Mutating a minibinder against dihydrofolate reductase

Target, bacterial dihydrofolate reductase: MRKVKYTVASSLDNFIARPDGAVDWLLNDGTDYGMAEFFKTIDAVLLGRKTYEFALAHSPKPKQKSKGQKAKGKRTSGTGMKSYVFSRTMKAGTDEDVNIISDNAGEFVGNLKSEAGKDIWLMGGGELAKSLFAENLVDEIGLNIHPILLGTGIQLFPDIGVQIDLELIEYKSHPNGCVQVTYRVKI

Starting binder: SYREEVLKAAVFFSEQKDIYLAMFEVYKYLLAVAEEKGEVDPDEHEAMVREATRIAQEKKRARQ

Co-folded model of the target and the binder:
Amino acid sequence: MRKVKYTVASSLDNFIARPDGAVDWLLNDGTDYGMAEFFKTIDAVLLGRKTYEFALAHSPKPKQKSKGQKAKGKRTSGTGMKSYVFSRTMKAGTDEDVNIISDNAGEFVGNLKSEAGKDIWLMGGGELAKSLFAENLVDEIGLNIHPILLGTGIQLFPDIGVQIDLELIEYKSHPNGCVQVTYRVKI
Amino acid sequence: SYREEVLKAAVFFSEQKDIYLAMFEVYKYLLAVAEEKGEVDPDEHEAMVREATRIAQEKKRARQ
């Protein structure tokens, strides 16, 4: 069964971004937060519309080499990441690695978890995370807790309305003051 | 070469504010590069990603 992993950086006071979506507060000082190892465990990403739009605006892809391809293109399906963007208003694009989902998120994610594959990264945002928590579809919570109080912002756990019990799997502190924790969600 | 691609990824990463999203894009880019050149050992792909990250952090420090 594929696991849905809510894996994000947060402030100590449980925000994931400033109100406008900015993440200028993230510590980018050469510390290895284990992200390369994490990405080896996943082959799918879940995003809400606002998170996807922010990603497009603020993280253009590295330049690809020229279009002078020599071999006939084989699809690299199954080796690339698939993105699922949840929006009732966006239309399907032409990028085969980005899928717009206008259907019920819980039903779609439930089916995705039943398929063969690696694990699934829930990137955010808070409203999508809230929806999946409400349907008991999140299996792990991974936090990189930064040593900062933001005071306001986009909530890590917006009003999920239920108690969810957790089991600590792993933790690590860093010299820069970040603390990483991984919890399994108990059923 | 892998070195040229690692440097491209490092430059891109050094320019980003969202290090998590940027690292994700670097991971995918270098995987695609490796796949175009044939099957690559996953440990070698991870090493390329770590090296790109290291170079990017050096570039950021040099601006101080």

All structures and binding outcomes here come from computation, not from measurement.

Step 1. Q: What happens when the binder takes Leu21 to Phe in helix 2 and Lys60 to Asp in helix 3? A: Predicted binding is reduced, and the parent sequence stays. Leu21 rests against target Ala55 and Met123, while Lys60 only grazes target Asn28. The variant cannot be placed reliably. A rigid ring may crowd the space leucine fills, but the charge reversal could also be responsible.

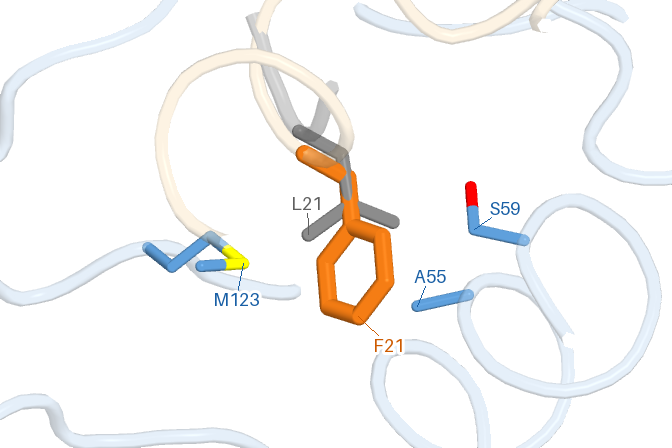
Leu21 to Phe near target Ala55, Ser59 and Met123, with the old side chain gray, the new one orange and target residues blue. Each close-up shows one of several predicted models, with close polar atoms joined by dashes; the text counts only contacts that most of the models share.

Step 2. Q: What about Pro42 to Ser and Ala56 to Tyr, both in helix 3? A: The modelled interface improves, and both are carried forward. Position 42 makes no lasting contact either way. Tyr56 reaches a target loop that alanine does not, packing against Asn28 and Gly30 and hydrogen bonding to both. That plausibly outweighs the polar contacts lost by binder Arg50, Gln57 and Arg61, though neither mutation is tested alone.

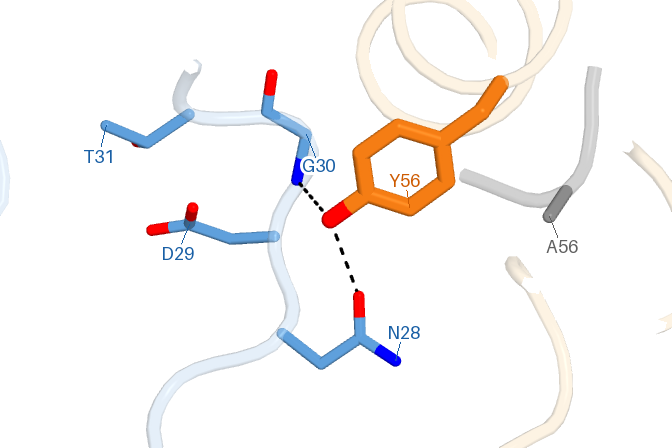
Ala56 to Tyr beside target Asn28, Asp29, Gly30 and Thr31.

Step 3. Q: How does Ser14 to Leu, in helix 1, fare? A: Predicted affinity is much higher, so Leu14 joins the parent sequence. Serine only brushes target Asn28; leucine packs against it and adds a backbone hydrogen bond. The binder also shifts: its Phe12 leaves target Pro60 and Pro62, Tyr2 settles on both, and Glu5 meets Pro60. The gain may owe as much to this repositioning as to leucine's own contacts.

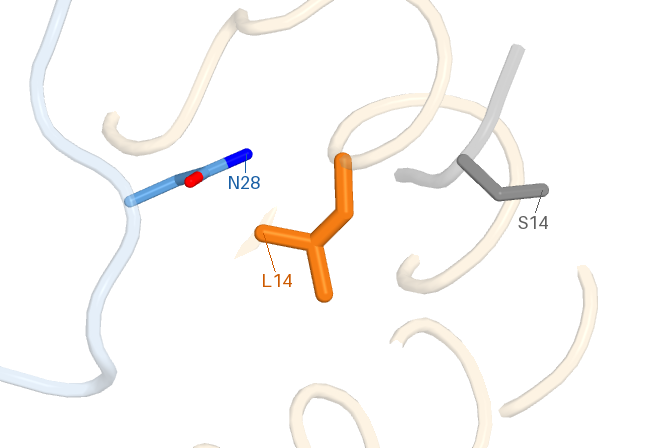
Ser14 to Leu at target Asn28, with the old binder superimposed on the new arrangement.

Step 4. Q: What follows from Phe24 to Trp in helix 2, with Val49 to Gln and Thr53 to Ser in helix 3? A: The set is predicted to be strongly deleterious and is dropped. Phe24 sits among target Phe39, Val45, Met81, Trp121 and Met123, Thr53 touches target Gly30, and Val49 has no stable partner. No dependable complex emerges. Tryptophan may overfill that hydrophobic pocket, although the other mutations cannot be excluded.

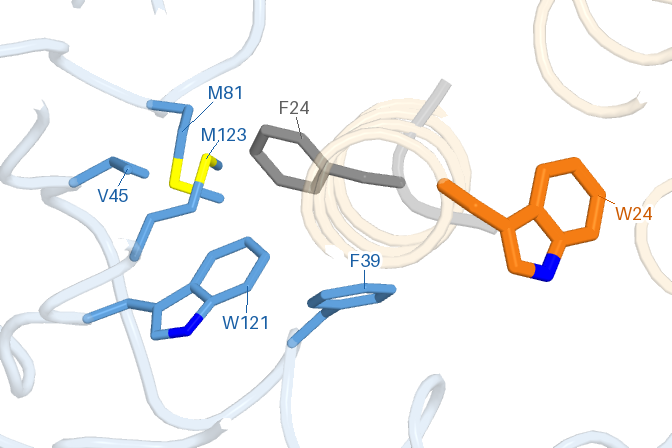
Phe24 to Trp, overlaid on the parent complex, among target Phe39, Val45, Met81, Trp121 and Met123.

Step 5. Q: And Leu14 to Ala with Gln16 to His, both in helix 1? A: The modelled interface deteriorates sharply, so neither is kept. Ala14 scarcely reaches target Asn28, and His16 makes a backbone hydrogen bond there in place of glutamine's packing on target Phe54. The binder moves, returning Phe12 to target Pro60 and pulling Tyr2 and Glu5 away. This resembles step 3 in reverse, suggesting that bulk at position 14 helps set the orientation.

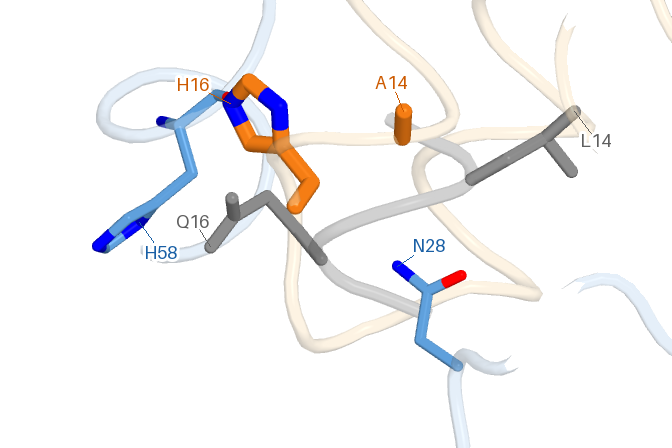
Gln16 to His and Leu14 to Ala near target Asn28 and His58, with the old binder superimposed on the new arrangement.

Step 6. Q: What if each helix changes, with Gln16 to Val, Glu25 to Asp and His45 to Arg? A: Predicted binding is greatly reduced, and the parent sequence stands. Gln16 lies on target Phe54, Glu25 hydrogen bonds to target Ser59, and His45 touches target Ala36. The variant's position is too uncertain to read contacts. Valine and aspartate are shorter and less suited to helices than the residues they replace, which may contribute.

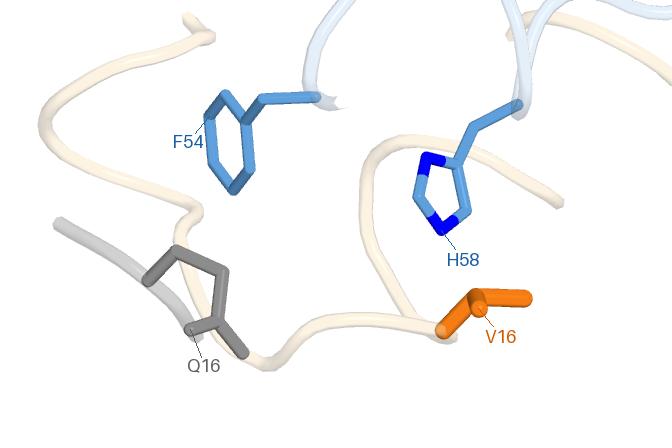
Gln16 to Val, overlaid on the parent complex, near target Phe54 and His58.

Step 7. Q: How do two loop mutations, Lys17 to Leu and Glu35 to Ile, turn out? A: They are predicted to impair binding severely and are discarded. Lys17 leans on target Asp24, while Glu35 has no persistent contact. With no trustworthy model of the variant, the cause is open, though leucine seems a poor neighbour for an acidic side chain.

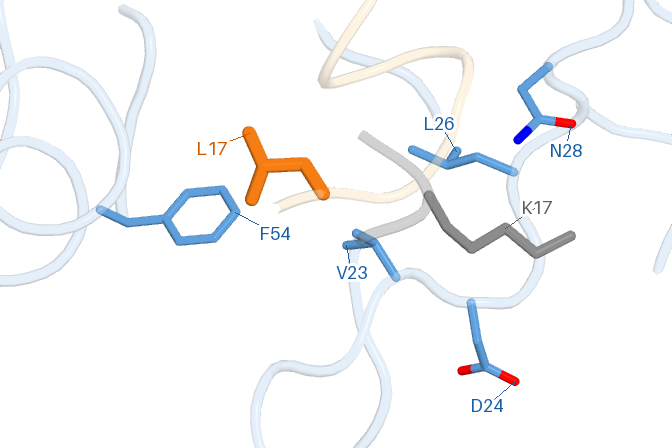
Lys17 to Leu, overlaid on the parent complex, near target Val23, Asp24, Leu26, Asn28 and Phe54.

Step 8. Q: What comes of Tyr2 to His in helix 1, together with Lys17 to Gln? A: Predicted affinity is much lower, and the pair is set aside. Gln17 keeps the contact with target Asp24, adds Val23 and hydrogen bonds to Asn28. However, Tyr2 spans target Pro60, Lys61 and Pro62, whereas histidine retains only Pro62. Aromatic rings stack well on prolines, so the smaller, more polar ring may cost more than glutamine gains.

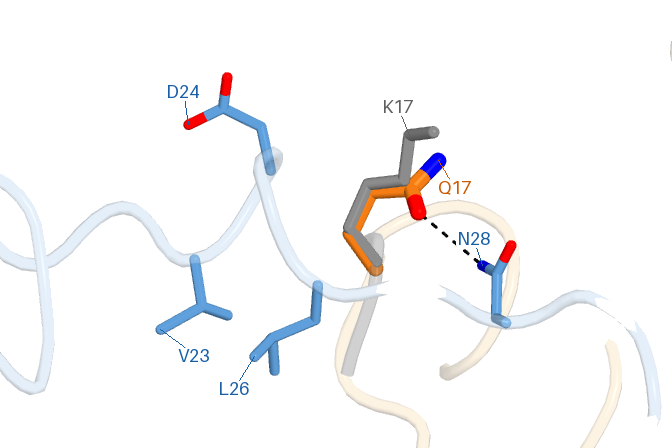
Lys17 to Gln beside target Val23, Asp24, Leu26 and Asn28.

Step 9. Q: What does Ala9 to Leu do in the binder's helix 1? A: It is predicted to be highly deleterious, so alanine stays. Its methyl group lies against target Pro60, and with leucine the binder finds no convincing placement. Because this is the only mutation, a shortage of room for a larger side chain is a reasonable inference.

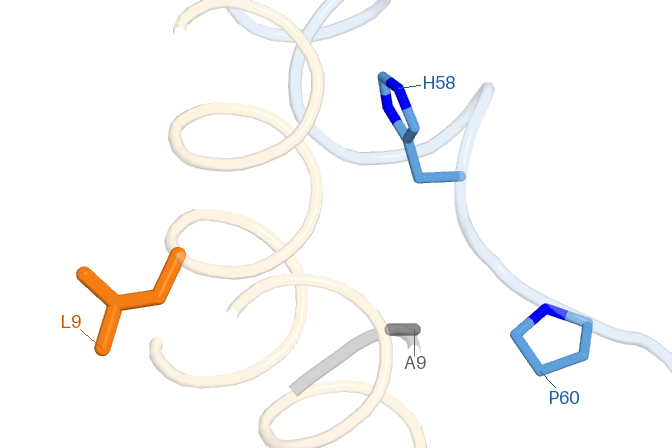
Binder Ala9 to Leu, overlaid on the parent complex, near target His58 and Pro60.

Step 10. Q: And Phe12 to Ile, in the same helix? A: Predicted binding falls steeply, and Phe12 remains. Its ring packs against target Phe54 and His58, while the isoleucine variant yields no reliable complex. Both side chains are hydrophobic, so the flat shape and reach of phenylalanine probably matter against these target rings.

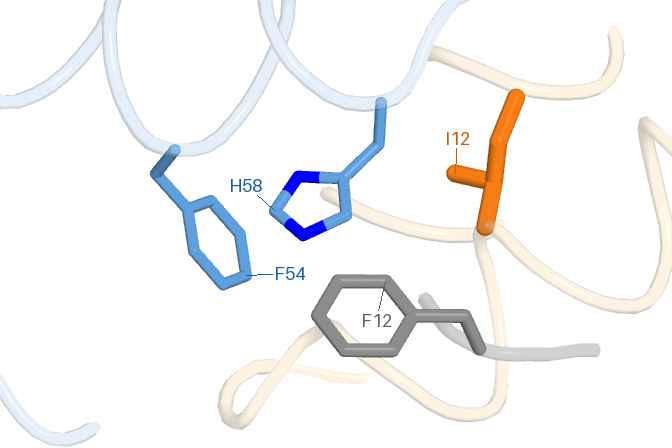
Phe12 to Ile, overlaid on the parent complex, near target Phe54 and His58.

Step 11. Q: What is the effect of Glu25 to Trp and Lys28 to Gln, both in helix 2? A: Predicted affinity is lower, leaving the parent sequence in place. Trp25 covers target Ser59 and Pro60 but gives up glutamate's hydrogen bond to Ser59. Position 28 is marginal with either residue. Binder Glu5 loses target Pro60 and binder Tyr27 loses target Lys40, so the bulky ring may be disturbing other contacts.

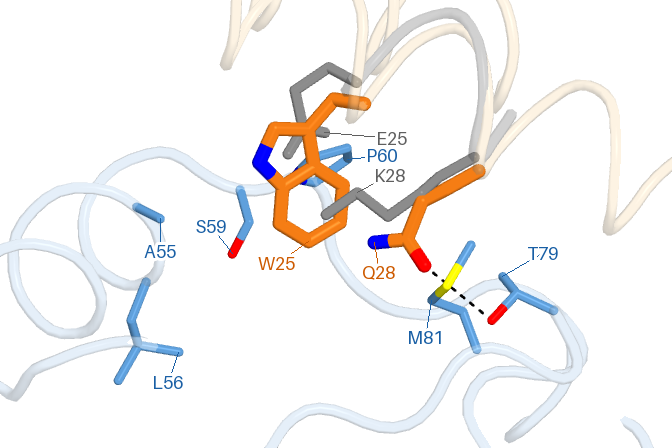
Glu25 to Trp and Lys28 to Gln near target Ala55, Leu56, Ser59, Pro60, Thr79 and Met81.

Step 12. Q: How about Lys17 to Gly and Glu36 to Lys, both in loops? A: The pair is predicted to be beneficial and enters the parent sequence. Gly17 only skims target Val23, Asp24 and Leu26, and position 36 stays clear of the target. Binder Tyr20 gains target Tyr33 and binder Leu31 gains target Met81, but Leu14's hydrogen bond and some aromatic packing disappear. The contacts do not explain the gain well; glycine may ease the turn between helices.

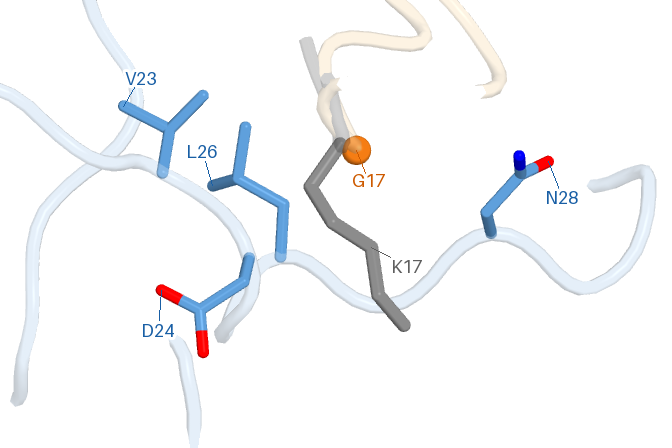
Lys17 to Gly beside target Val23, Asp24, Leu26 and Asn28.

Step 13. Q: What results from Glu5 to Phe in helix 1 and Tyr20 to Gln in helix 2? A: The modelled interface deteriorates, and neither is adopted. Position 5 touches target Pro60 either way. Tyr20 packs against target Ala9, Leu26, Tyr33 and Met35 and hydrogen bonds to Asn144, whereas glutamine meets only Met35 and Trp121. Losing a ring that fills this pocket, with a hydroxyl for its polar partner, is the likelier cause.

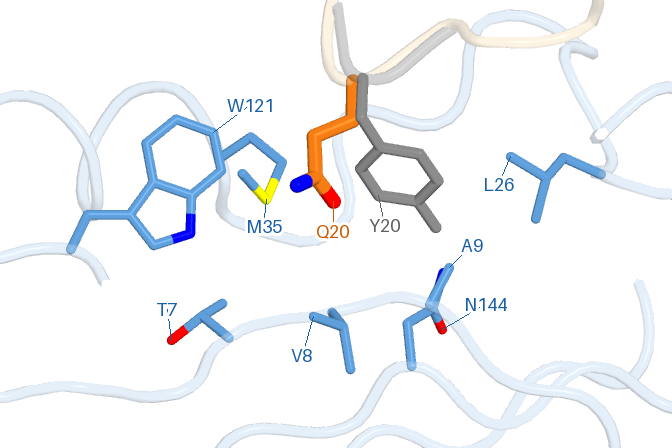
Tyr20 to Gln among target Thr7, Val8, Ala9, Leu26, Met35, Trp121 and Asn144.

Step 14. Q: What happens with Asp18 to Gln in the first loop, Glu25 to Leu in helix 2 and Glu46 to Arg in helix 3? A: Predicted binding is improved, and all three are kept. Glu46 hardly touches target Asp32, but arginine packs against Asp32 and Ala36 and forms salt bridges with Asp32 and Glu37. Gln18 keeps target Val23 and adds Phe54. Leu25 gives up the bond to target Ser59, so that bond appears dispensable. Matching the acidic patch is a plausible source of the gain, but it is not isolated.

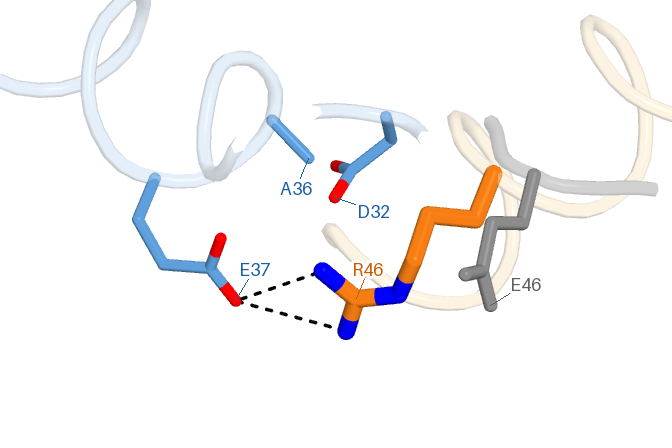
Glu46 to Arg beside target Asp32, Ala36 and Glu37.

Step 15. Q: What of Met23 to Tyr and Val33 to Thr, both in helix 2? A: Predicted binding is essentially unchanged, so the parent sequence is retained. Tyr23 keeps methionine's packing on target Asp32, Met35 and Phe39 and adds a hydrogen bond to the backbone of Thr31. Position 33 remains off the interface. Additional contacts need not raise predicted affinity.

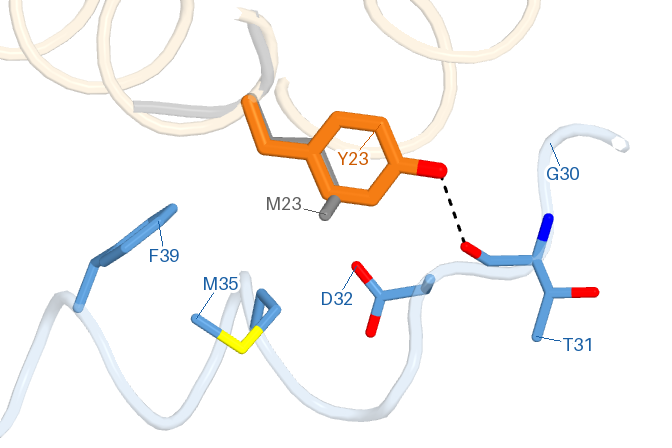
Met23 to Tyr near target Gly30, Thr31, Asp32, Met35 and Phe39.

The best design comes from step 14, with a confidently modelled interface and predicted binding far above that of the start. It carries Leu14, Gly17, Gln18, Leu25, Lys36, Ser42, Arg46 and Tyr56.

Final binder: SYREEVLKAAVFFLEQGQIYLAMFLVYKYLLAVAEKKGEVDSDEHRAMVREATRIYQEKKRARQ

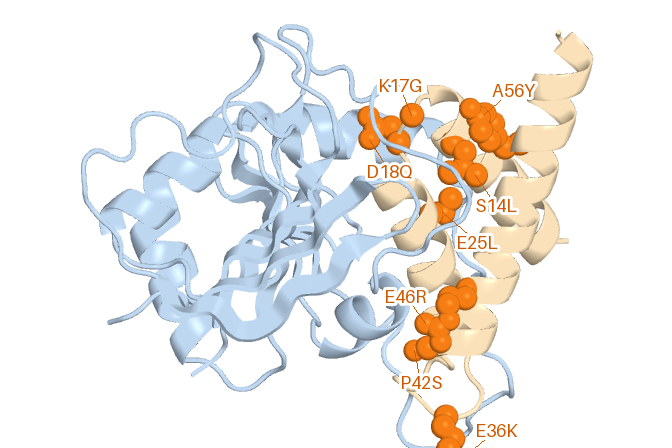
The final complex, with the target pale blue, the binder pale orange and side chains that differ from the start as orange spheres.

For this target, the predictions favor a hydrophobic helix 2: binder Tyr20 reaching target Leu26, Met35 and Asn144, Leu21 against target Met123, and Phe24 among target Phe39, Val45, Met81 and Trp121. In helix 1 they favor aromatic rings, with Tyr2 on target Pro60 and Pro62 and Phe12 on target Phe54 and His58, along with a small residue at 9 and leucine at 14. Glycine at 17, arginine at 46 facing target Asp32 and Glu37, and tyrosine at 56 against target Asn28 also appear suitable, though each arrives with other mutations.

The clearest changes to avoid are leucine at 9 and isoleucine at 12. Combined mutations also caution against enlarging 21 or 24, placing tryptophan at 25, shrinking 14, or replacing Tyr2, Gln16 or Tyr20.